A tyrosine on one strand of the actinomycete single-stranded DNA-binding protein marked the site studied here, together with a glutamate-bearing helix and a loop rich in charged residues. A nanobody against this target was mutated in steps, each compared with the template, meaning the best design so far. All structures and effects were computed rather than measured, by comparing predicted interfaces.

Target sequence: MPGLPEVTVAGTLTADPEIKYLDSGVCVANFTVAANERRFDKDAGQWVDASATFLRCQLWRQEAEHAVESLSKGDRVLVTGALKQRSWETEHGEKRTVMELAVTEIGASLKFATATIRKTHRDTPTSSSGPTRASTGLSTEPPF

Starting nanobody: EVQLVESGGGLVQAGGSLRLSCVASGITLSNYGMAWYRQPPGNERDWVATIRKSKGYYADSVKGRFTVSRDNAKNTLYLQMNSLEPEDTATYYCWDTYRNIWGQGTLVTVSS

Predicted structure:
């Protein structure tokens, strides 16, 4: 996404990621990441929460499925993507603007948790499924 | 060897019902996404339905008529098709989204 600022945000999921399927079968996950600002309070001698920033995130295709299977409300994540402004008019003519993150990479944060990694099968099928010269098997990629 | 094998296709009159099965061999079906696609004659494949865990997701053209389900004990994915229409005529394929494996297809023909 040339021209868009790329940002990385560490924060906490405010709800379970939601997945939707377009009529083509392409899927998208939507979720919001809360980033809490901390400030040292000299009077209390400790760090306190100052403010929260909420970033709406959109993640497409296979990674959307992985996110819904792996992540839940309250999980801490690192997300990287392009920051994009979205605008529309309401039926009353009011212009609305939000900032959204078009996610390119997401990971679980290990700052306060451990993780078990389960790899998915993304590669070309084994040689027996691919290489017959007289046969074009079904594509190893989804039709969408 | 890992295979998905569809069955249950055939000729049915409009308004009728069929249940398609997709039996996995060489793998165990999981709670990951499994999908049904269809290829109408002379056209590209269209998404029909996806199941994740126990929740089904459907293309608009089949909502309310088709139900996707699975039985992990039988290692089988199902597509219940009700109120069939001639436009549902296609070869139906199952797809293991986790392993990126397709079945060979089963033909469904809906006559008016």
């Amino acid at each position: 996404m040339p021209g868009l600022p790329e940002v990385t945000v560490a924060g906490t999921l405010t709800a379970d990621p939601e997945i939707k399927y377009l009529d083509s079968g392409v899927c998208v996950a939507n979720f919001t990441v809360a980033a809490n600002e901390r400030r040292f309070d000299k009077d209390a001698g400790q760090w306190v929460d100052a403010s929260a920033t909420f970033l709406r995130c959109q993640l497409w295709r296979q990674e959307a499925e992985h996110a819904v299977e792996s992540l839940s409300k309250g999980d801490r994540v690192l997300v990287t993507g392009a920051l994009k402004q979205r605008s529309w008019e309401t039926e009353h003519g009011e212009k609305r603007t939000v900032m959204e993150l078009a996610v390119t990479e997401i990971g679980a944060s290990l700052k306060f948790a451990t993780a078990t990694i389960r790899k998915t099968h993304r590669d070309t099928p084994t040689s027996s499924s691919g290489p017959t010269r007289a046969s074009t098997g079904l594509s190893t990629e989804p039709p969408f | 060897e890992v295979q998905l094998v569809e069955s249950g296709g055939g000729l049915v009159q409009a308004g009728g019902s069929l249940r398609l099965s997709c039996v996995a061999s060489g793998i165990t079906l999981s709670n990951y996404g499994m999908a049904w696609y269809r290829q109408p004659p002379g056209n590209e494949r269209d998404w029909v339905a996806t199941i994740r865990k126990s929740k089904g997701y459907y293309a608009d053209s089949v909502k309310g008529r088709f139900t996707v389900s699975r039985d992990n004990a039988k290692n089988t994915l199902y597509l219940q098709m009700n109120s069939l229409e001639p436009e549902d005529t296609a070869t139906y394929y199952c797809w293991d989204t986790y392993r990126n494996i397709w079945g060979q297809g089963t033909l469904v023909t809906v006559s008016s």

Numbering was sequential along each chain, and all mutations were in the nanobody. Initially, its Trp47, Thr50, Arg52 and Tyr57 surrounded the target's Tyr21. Arg52 also formed salt bridges with the target helix at Glu65 and Glu69, while the nanobody's Tyr32 rested against Glu69.

The first step changed tyrosine 32 to phenylalanine in CDR1 and arginine 52 to lysine in CDR2, giving a poorer predicted binder. No reliable pose emerged. Lysine kept the charge but may have lacked the reach to bridge both target glutamates, although the lost hydroxyl could also have mattered.

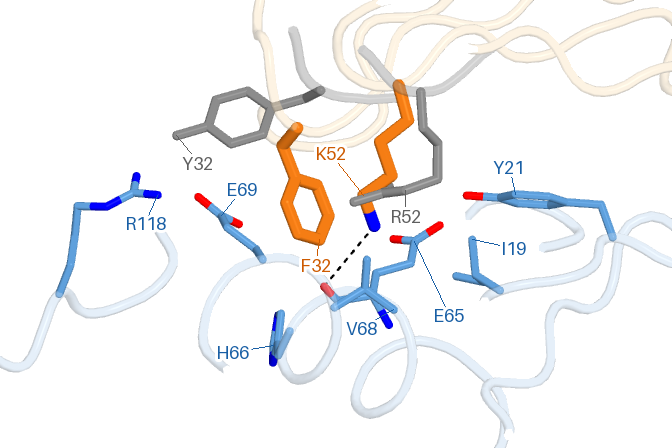
Arginine 52 to lysine and tyrosine 32 to phenylalanine near target Tyr21, Glu65 and Glu69, with old side chains gray, new ones orange and target residues blue. In every panel, a dashed line is a polar contact in that particular model; the text counts only contacts that most of the models share.

Threonine 50 to serine, in CDR2, paired with arginine 52 to lysine, also made a poorer predicted binder. The pose was again uncertain. Serine lacked a methyl group that may have helped Thr50 pack against the target's Tyr21, but the lysine shared by both steps was equally suspect.

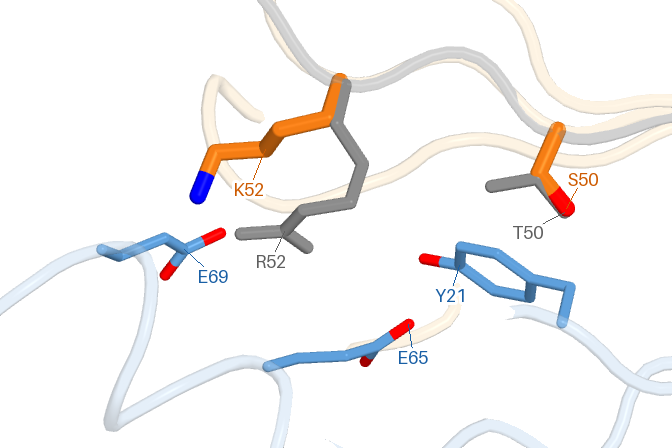
Arginine 52 to lysine and threonine 50 to serine, overlaid on the earlier pose, with target Tyr21, Glu65 and Glu69.

In CDR3, tyrosine 98 to arginine, arginine 99 to asparagine and asparagine 100 to glutamine produced a better predicted binder, which became the template. The pose shifted, and position 98 moved from the target's Thr120 to Arg118, despite their like charges. Gln100 hydrogen-bonded to the target's Gln62, while Asn99, like its predecessor, only grazed His121. The longer amide at 100 plausibly helped, though no mutation was isolated.

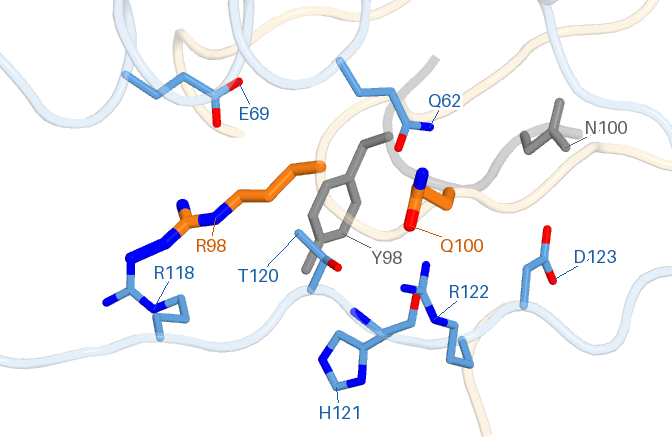
Asparagine 100 to glutamine and tyrosine 98 to arginine, with target Gln62, Arg118 and Thr120.

Glycine 33 to asparagine, arginine 52 to alanine and isoleucine 101 to glutamine gave a far poorer predicted binder, with no dependable pose. Alanine could replace neither the salt bridges of Arg52 nor its hydrogen bond to the target's Tyr21. The other positions had only brushed the target, though a side chain at 33 might have crowded Glu69.

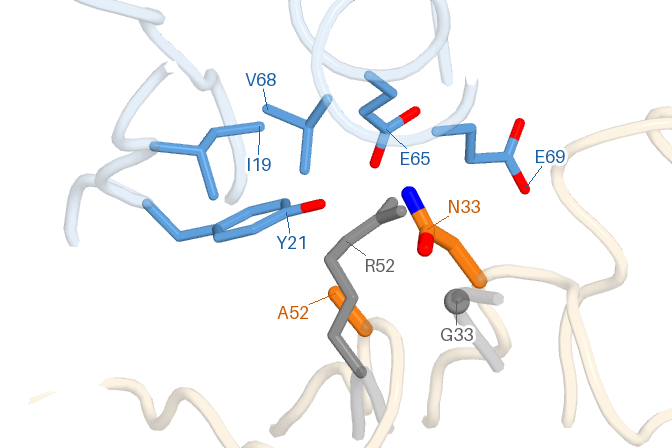
Arginine 52 to alanine and glycine 33 to asparagine, with target Tyr21, Glu65 and Glu69.

Leucine 29 to isoleucine, threonine 97 to tyrosine and arginine 98 to leucine yielded a comparable predicted binder, and the template stayed. Position 29 made no lasting contact, and Tyr97 packed against the target's Glu65 as threonine had. Leu98 removed the like-charge pairing with the target's Arg118 and gained Thr120 packing and a backbone hydrogen bond to His121. Losing the bond to Gln62 in the shifted pose may have offset these gains.

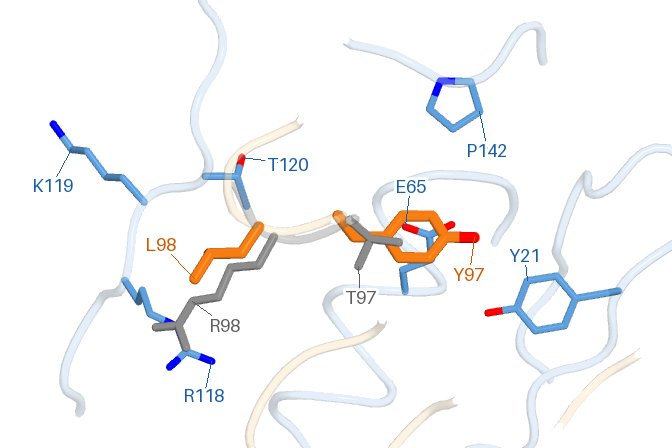
Arginine 98 to leucine and threonine 97 to tyrosine, with the old binder overlaid on the new pose, near target Glu65, Arg118 and Thr120.

With tyrosine 32 to glycine and arginine 52 to aspartate, the nanobody was a much poorer predicted binder. It could not be placed reliably. Glycine removed the ring resting on the target's Glu69, and aspartate probably introduced repulsion from both helix glutamates.

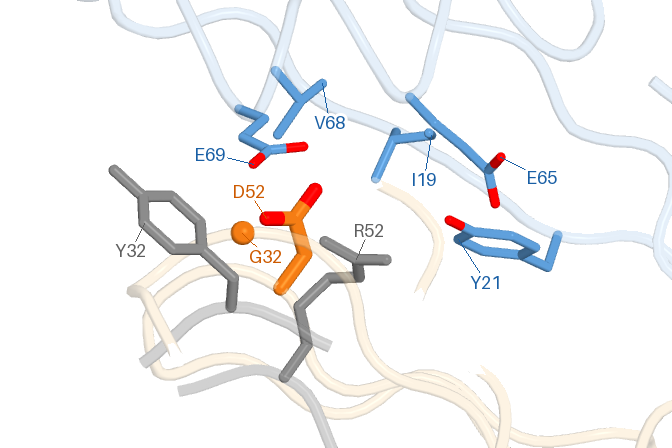
Arginine 52 to aspartate and tyrosine 32 to glycine, with target Glu65 and Glu69.

Threonine 50 to methionine and arginine 52 to threonine likewise gave a far poorer predicted binder, without a credible pose. Methionine may have been too long for the space beside the target's Tyr21, while threonine gave up the salt bridges and offered little nonpolar surface in return.

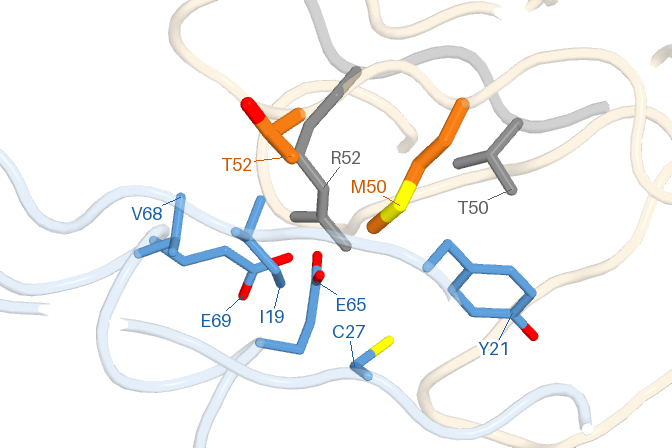
Arginine 52 to threonine and threonine 50 to methionine, with target Tyr21, Glu65 and Glu69.

The next step, threonine 50 to glutamine and tyrosine 57 to leucine, made a much poorer predicted binder. Both original residues had packed against the target's Tyr21. The pose became uncertain although Arg52 remained, suggesting that the fit around this ring mattered in itself.

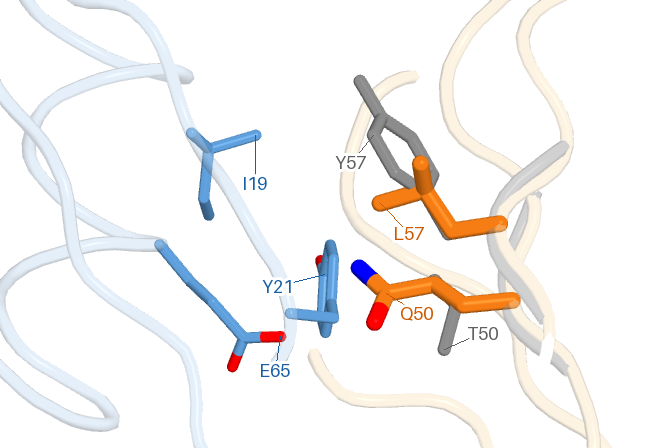
Threonine 50 to glutamine and tyrosine 57 to leucine, overlaid on the earlier pose, with target Ile19 and Tyr21.

Threonine 97 to phenylalanine and asparagine 99 to lysine resulted in a poorer predicted binder with no settled pose. Thr97 had lain against the target's Glu65, and Asn99 had scarcely reached His121. Since a ring at 97 and a positive charge at 99 had each been accommodated before, the contacts offered no clear explanation.

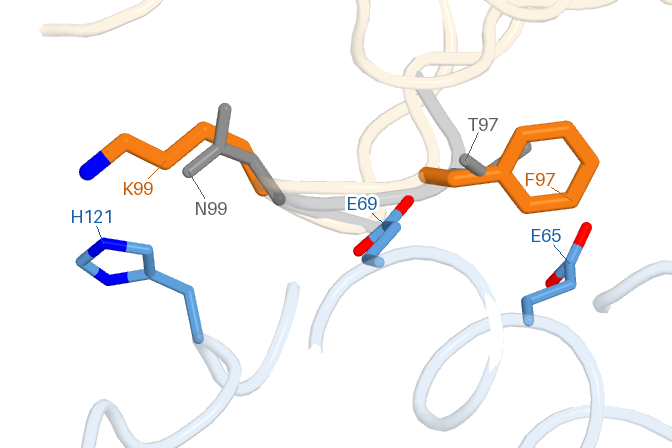
Threonine 97 to phenylalanine and asparagine 99 to lysine, overlaid on the earlier pose, with target Glu65 and His121.

Together, tyrosine 32 to arginine, arginine 52 to histidine and tyrosine 57 to lysine gave a far poorer predicted binder. No trustworthy pose remained. The rings against the target's Glu69 and Tyr21 were gone along with the original salt bridges, and positive charge placed elsewhere apparently did not compensate.

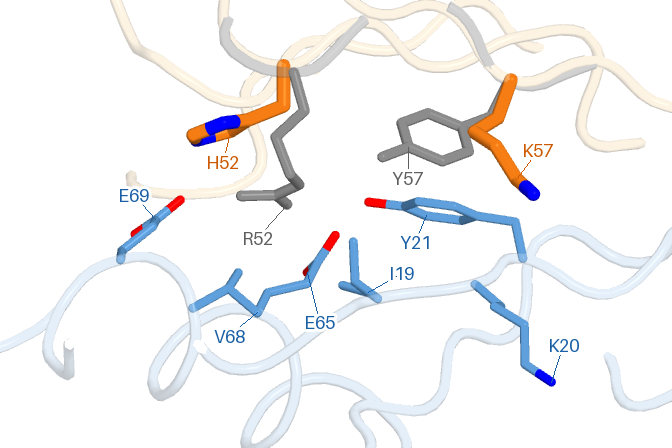
Arginine 52 to histidine and tyrosine 57 to lysine, overlaid on the earlier pose, with target Tyr21, Glu65 and Glu69.

Arginine 52 to isoleucine with tyrosine 57 to phenylalanine made a better predicted binder and was carried forward. In a shifted pose, Ile52 traded the salt bridges and hydrogen bond for packing against the target's Glu65, Val68 and Glu69, while Phe57 covered Ile19 as well as Tyr21. The nanobody's Lys53 reached Val68, and Arg98 gained a backbone hydrogen bond to the target's His121. Despite its charge, the helix seemed to suit a compact hydrophobic partner, which could lie against valine and the glutamates' carbon chains.

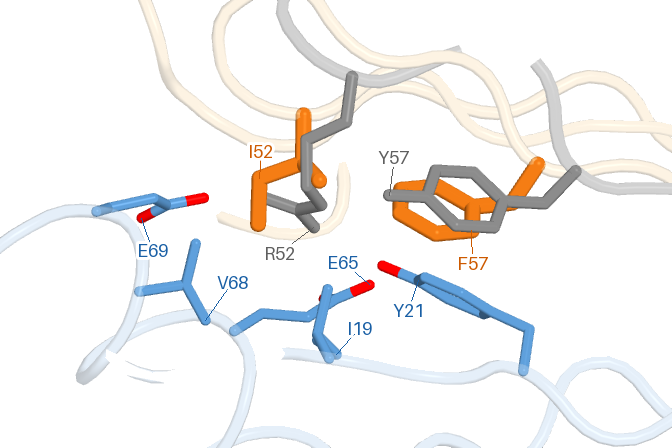
Arginine 52 to isoleucine and tyrosine 57 to phenylalanine, with target Ile19, Tyr21, Glu65, Val68 and Glu69.

Serine 54 to aspartate and threonine 97 to serine gave a better predicted binder, the next template. Position 54 had no steady contact in either form. Thr97 had by then only skimmed the target's Gln62 and Glu65, whereas Ser97 hydrogen-bonded to Glu65. A small hydroxyl meeting the carboxylate was the likelier cause, though serine was not tested alone.

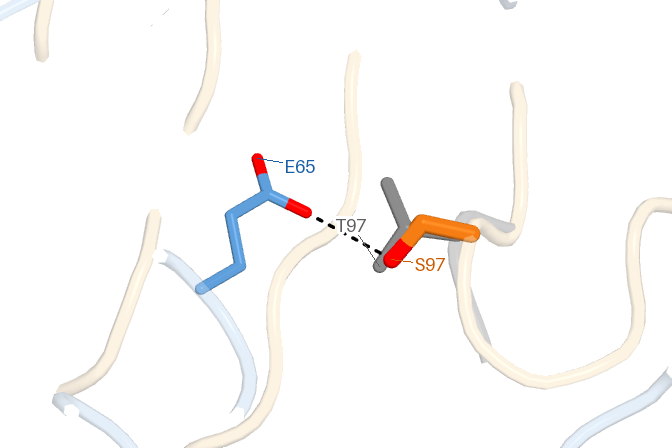
Threonine 97 to serine, with the old binder overlaid on the new pose, beside target Glu65.

Isoleucine 52 to arginine, phenylalanine 57 to tyrosine and serine 97 to tyrosine produced a far poorer predicted binder. Arg52 regained its hydrogen bond to the target's Tyr21 and its salt bridge to Glu69, and Tyr57 kept phenylalanine's partners. However, Tyr97 packed against both glutamates without serine's hydrogen bond, and the nanobody's Lys53 lost Val68 while Arg98 lost Thr120 and His121. The restored polar contacts apparently could not repay these losses.

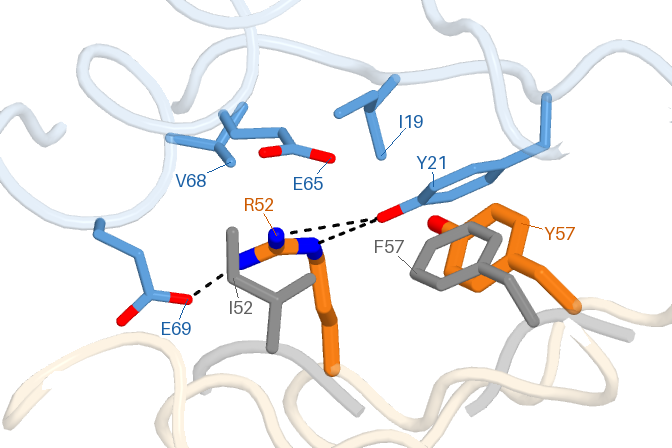
Isoleucine 52 to arginine and phenylalanine 57 to tyrosine, with target Tyr21, Val68 and Glu69.

Asparagine 31 to arginine and threonine 50 to lysine made a much poorer predicted binder, lacking a reliable pose. Asn31 had been peripheral, just reaching the target's Glu69, so a long, charged lysine disrupting the packing on Tyr21 seemed the more probable cause.

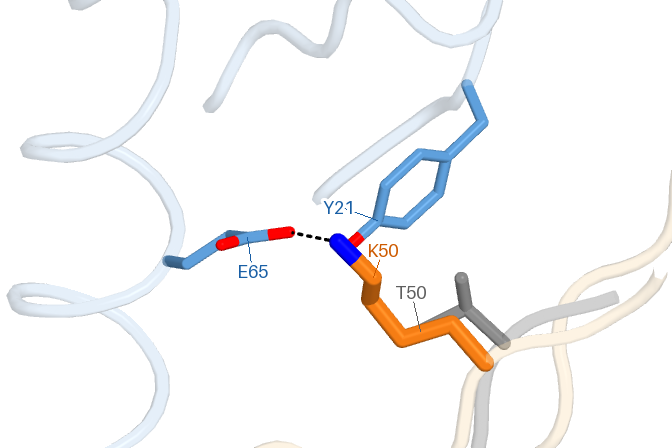
Threonine 50 to lysine, with target Tyr21 and Glu65.

Combining isoleucine 52 to arginine, phenylalanine 57 to tyrosine and serine 97 to phenylalanine gave a far poorer predicted binder. The pose shifted and Arg52 again paired with the target's Glu69, but Phe97 could only pack against Glu65. The same Lys53 and Arg98 contacts disappeared as with tyrosine at 97, suggesting that the hydroxyl on that ring was not the problem.

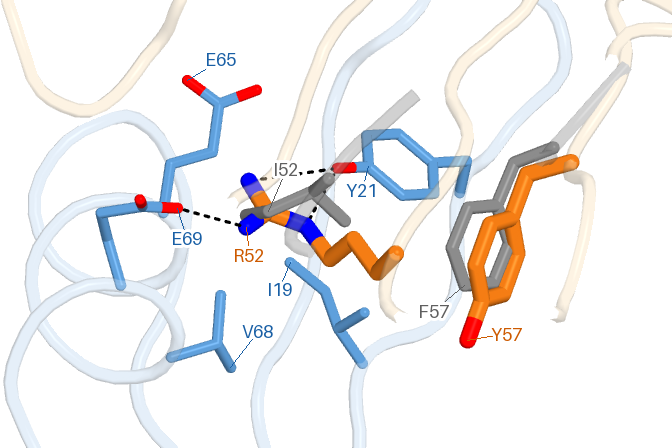
Isoleucine 52 to arginine and phenylalanine 57 to tyrosine, with target Ile19, Tyr21, Val68 and Glu69.

After phenylalanine 57 to tyrosine, arginine 98 to tyrosine and glutamine 100 to asparagine, the design was a much poorer predicted binder. Tyr57 and Tyr98 retained their predecessors' packing, and the nanobody's Tyr32 gained a hydrogen bond to the target's Arg118. The shorter Asn100, however, lost glutamine's contact with the target's Asp123, and Lys53 slid from Val68 to Glu69 as the pose moved. Either loss may have contributed.

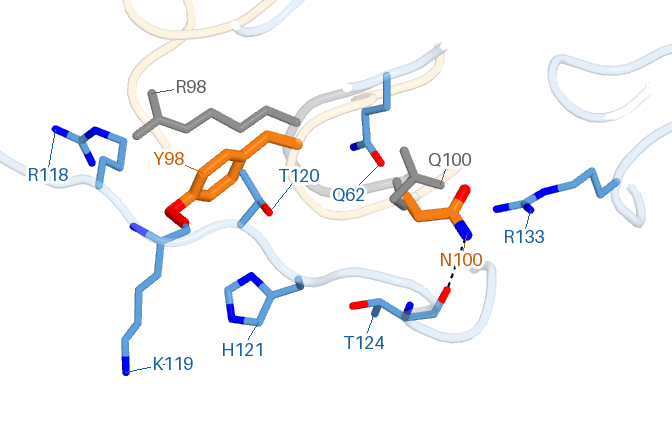
Arginine 98 to tyrosine and glutamine 100 to asparagine, with target Arg118, Thr120 and His121.

Phenylalanine 57 to tyrosine with arginine 98 to leucine gave a poorer predicted binder. Leu98 preserved the contacts with the target loop and removed the like charge beside Arg118, yet Ile52 lost the target's Glu69 and Lys53 again left Val68. Every return to Tyr57 had coincided with that last loss, hinting that its hydroxyl altered the seating on the helix.

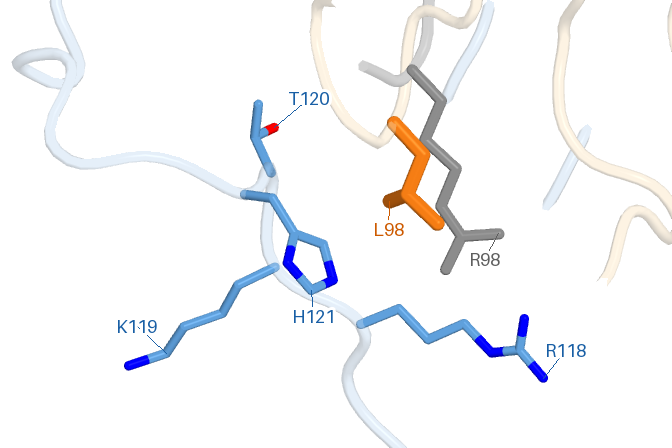
Arginine 98 to leucine, with target Arg118, Thr120 and His121.

Tyrosine 32 to phenylalanine and phenylalanine 57 to serine yielded a far poorer predicted binder, whose pose was unresolved. Serine was presumably too small to cover the target's Ile19 and Tyr21, though losing the hydroxyl near Glu69 may also have counted.

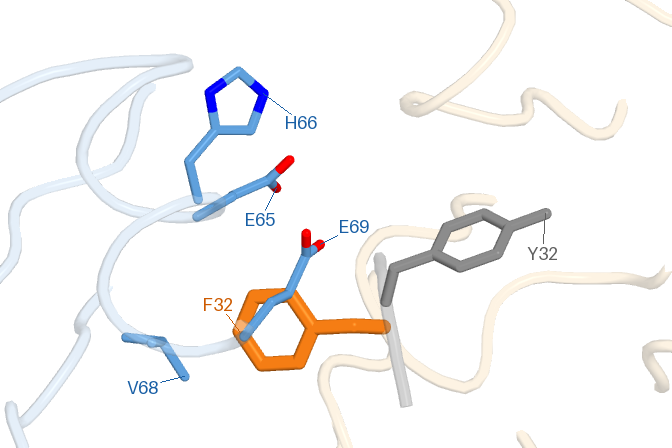
Tyrosine 32 to phenylalanine, overlaid on the earlier pose, with target Glu65 and Glu69.

The best design overall carried Ile52, Asp54, Phe57, Ser97, Arg98, Asn99 and Gln100. It was a far better predicted binder than the starting nanobody, although its modelled interface was only moderately confident.

Final nanobody: EVQLVESGGGLVQAGGSLRLSCVASGITLSNYGMAWYRQPPGNERDWVATIIKDKGFYADSVKGRFTVSRDNAKNTLYLQMNSLEPEDTATYYCWDSRNQIWGQGTLVTVSS

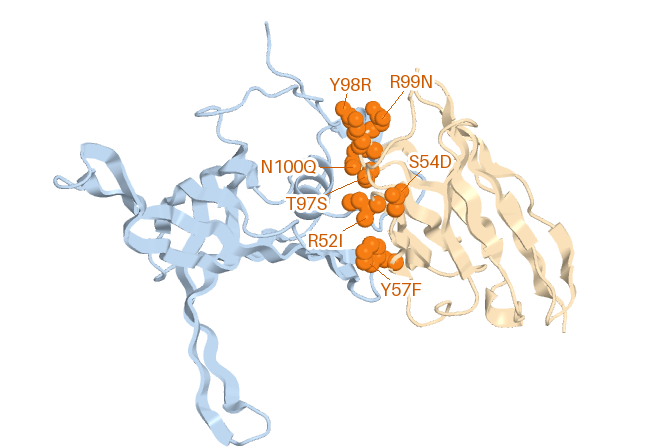
The whole final complex, with the target pale blue, the nanobody pale orange and side chains differing from the start as orange spheres.

The predictions favored snug, largely nonpolar packing on the target's Ile19 and Tyr21, supplied by Trp47, Thr50 and an aromatic residue at 57, preferably phenylalanine. Against the target helix, they favored isoleucine at 52, Lys53 on Val68, Tyr32 and the Gly33 backbone at Glu69, and a small hydrogen-bond donor at 97 for Glu65. The target loop accepted several side chains at 98, which bonded to His121 through the backbone, while glutamine at 100 reached Asp123. Replacing Tyr32 or Thr50, removing the ring at 57, or putting a small or acidic residue at 52 always accompanied an uncertain pose, though only ever in combination with other mutations. On these predictions, such changes were best avoided, as was trading the hydrophobic fit on the helix for salt bridges.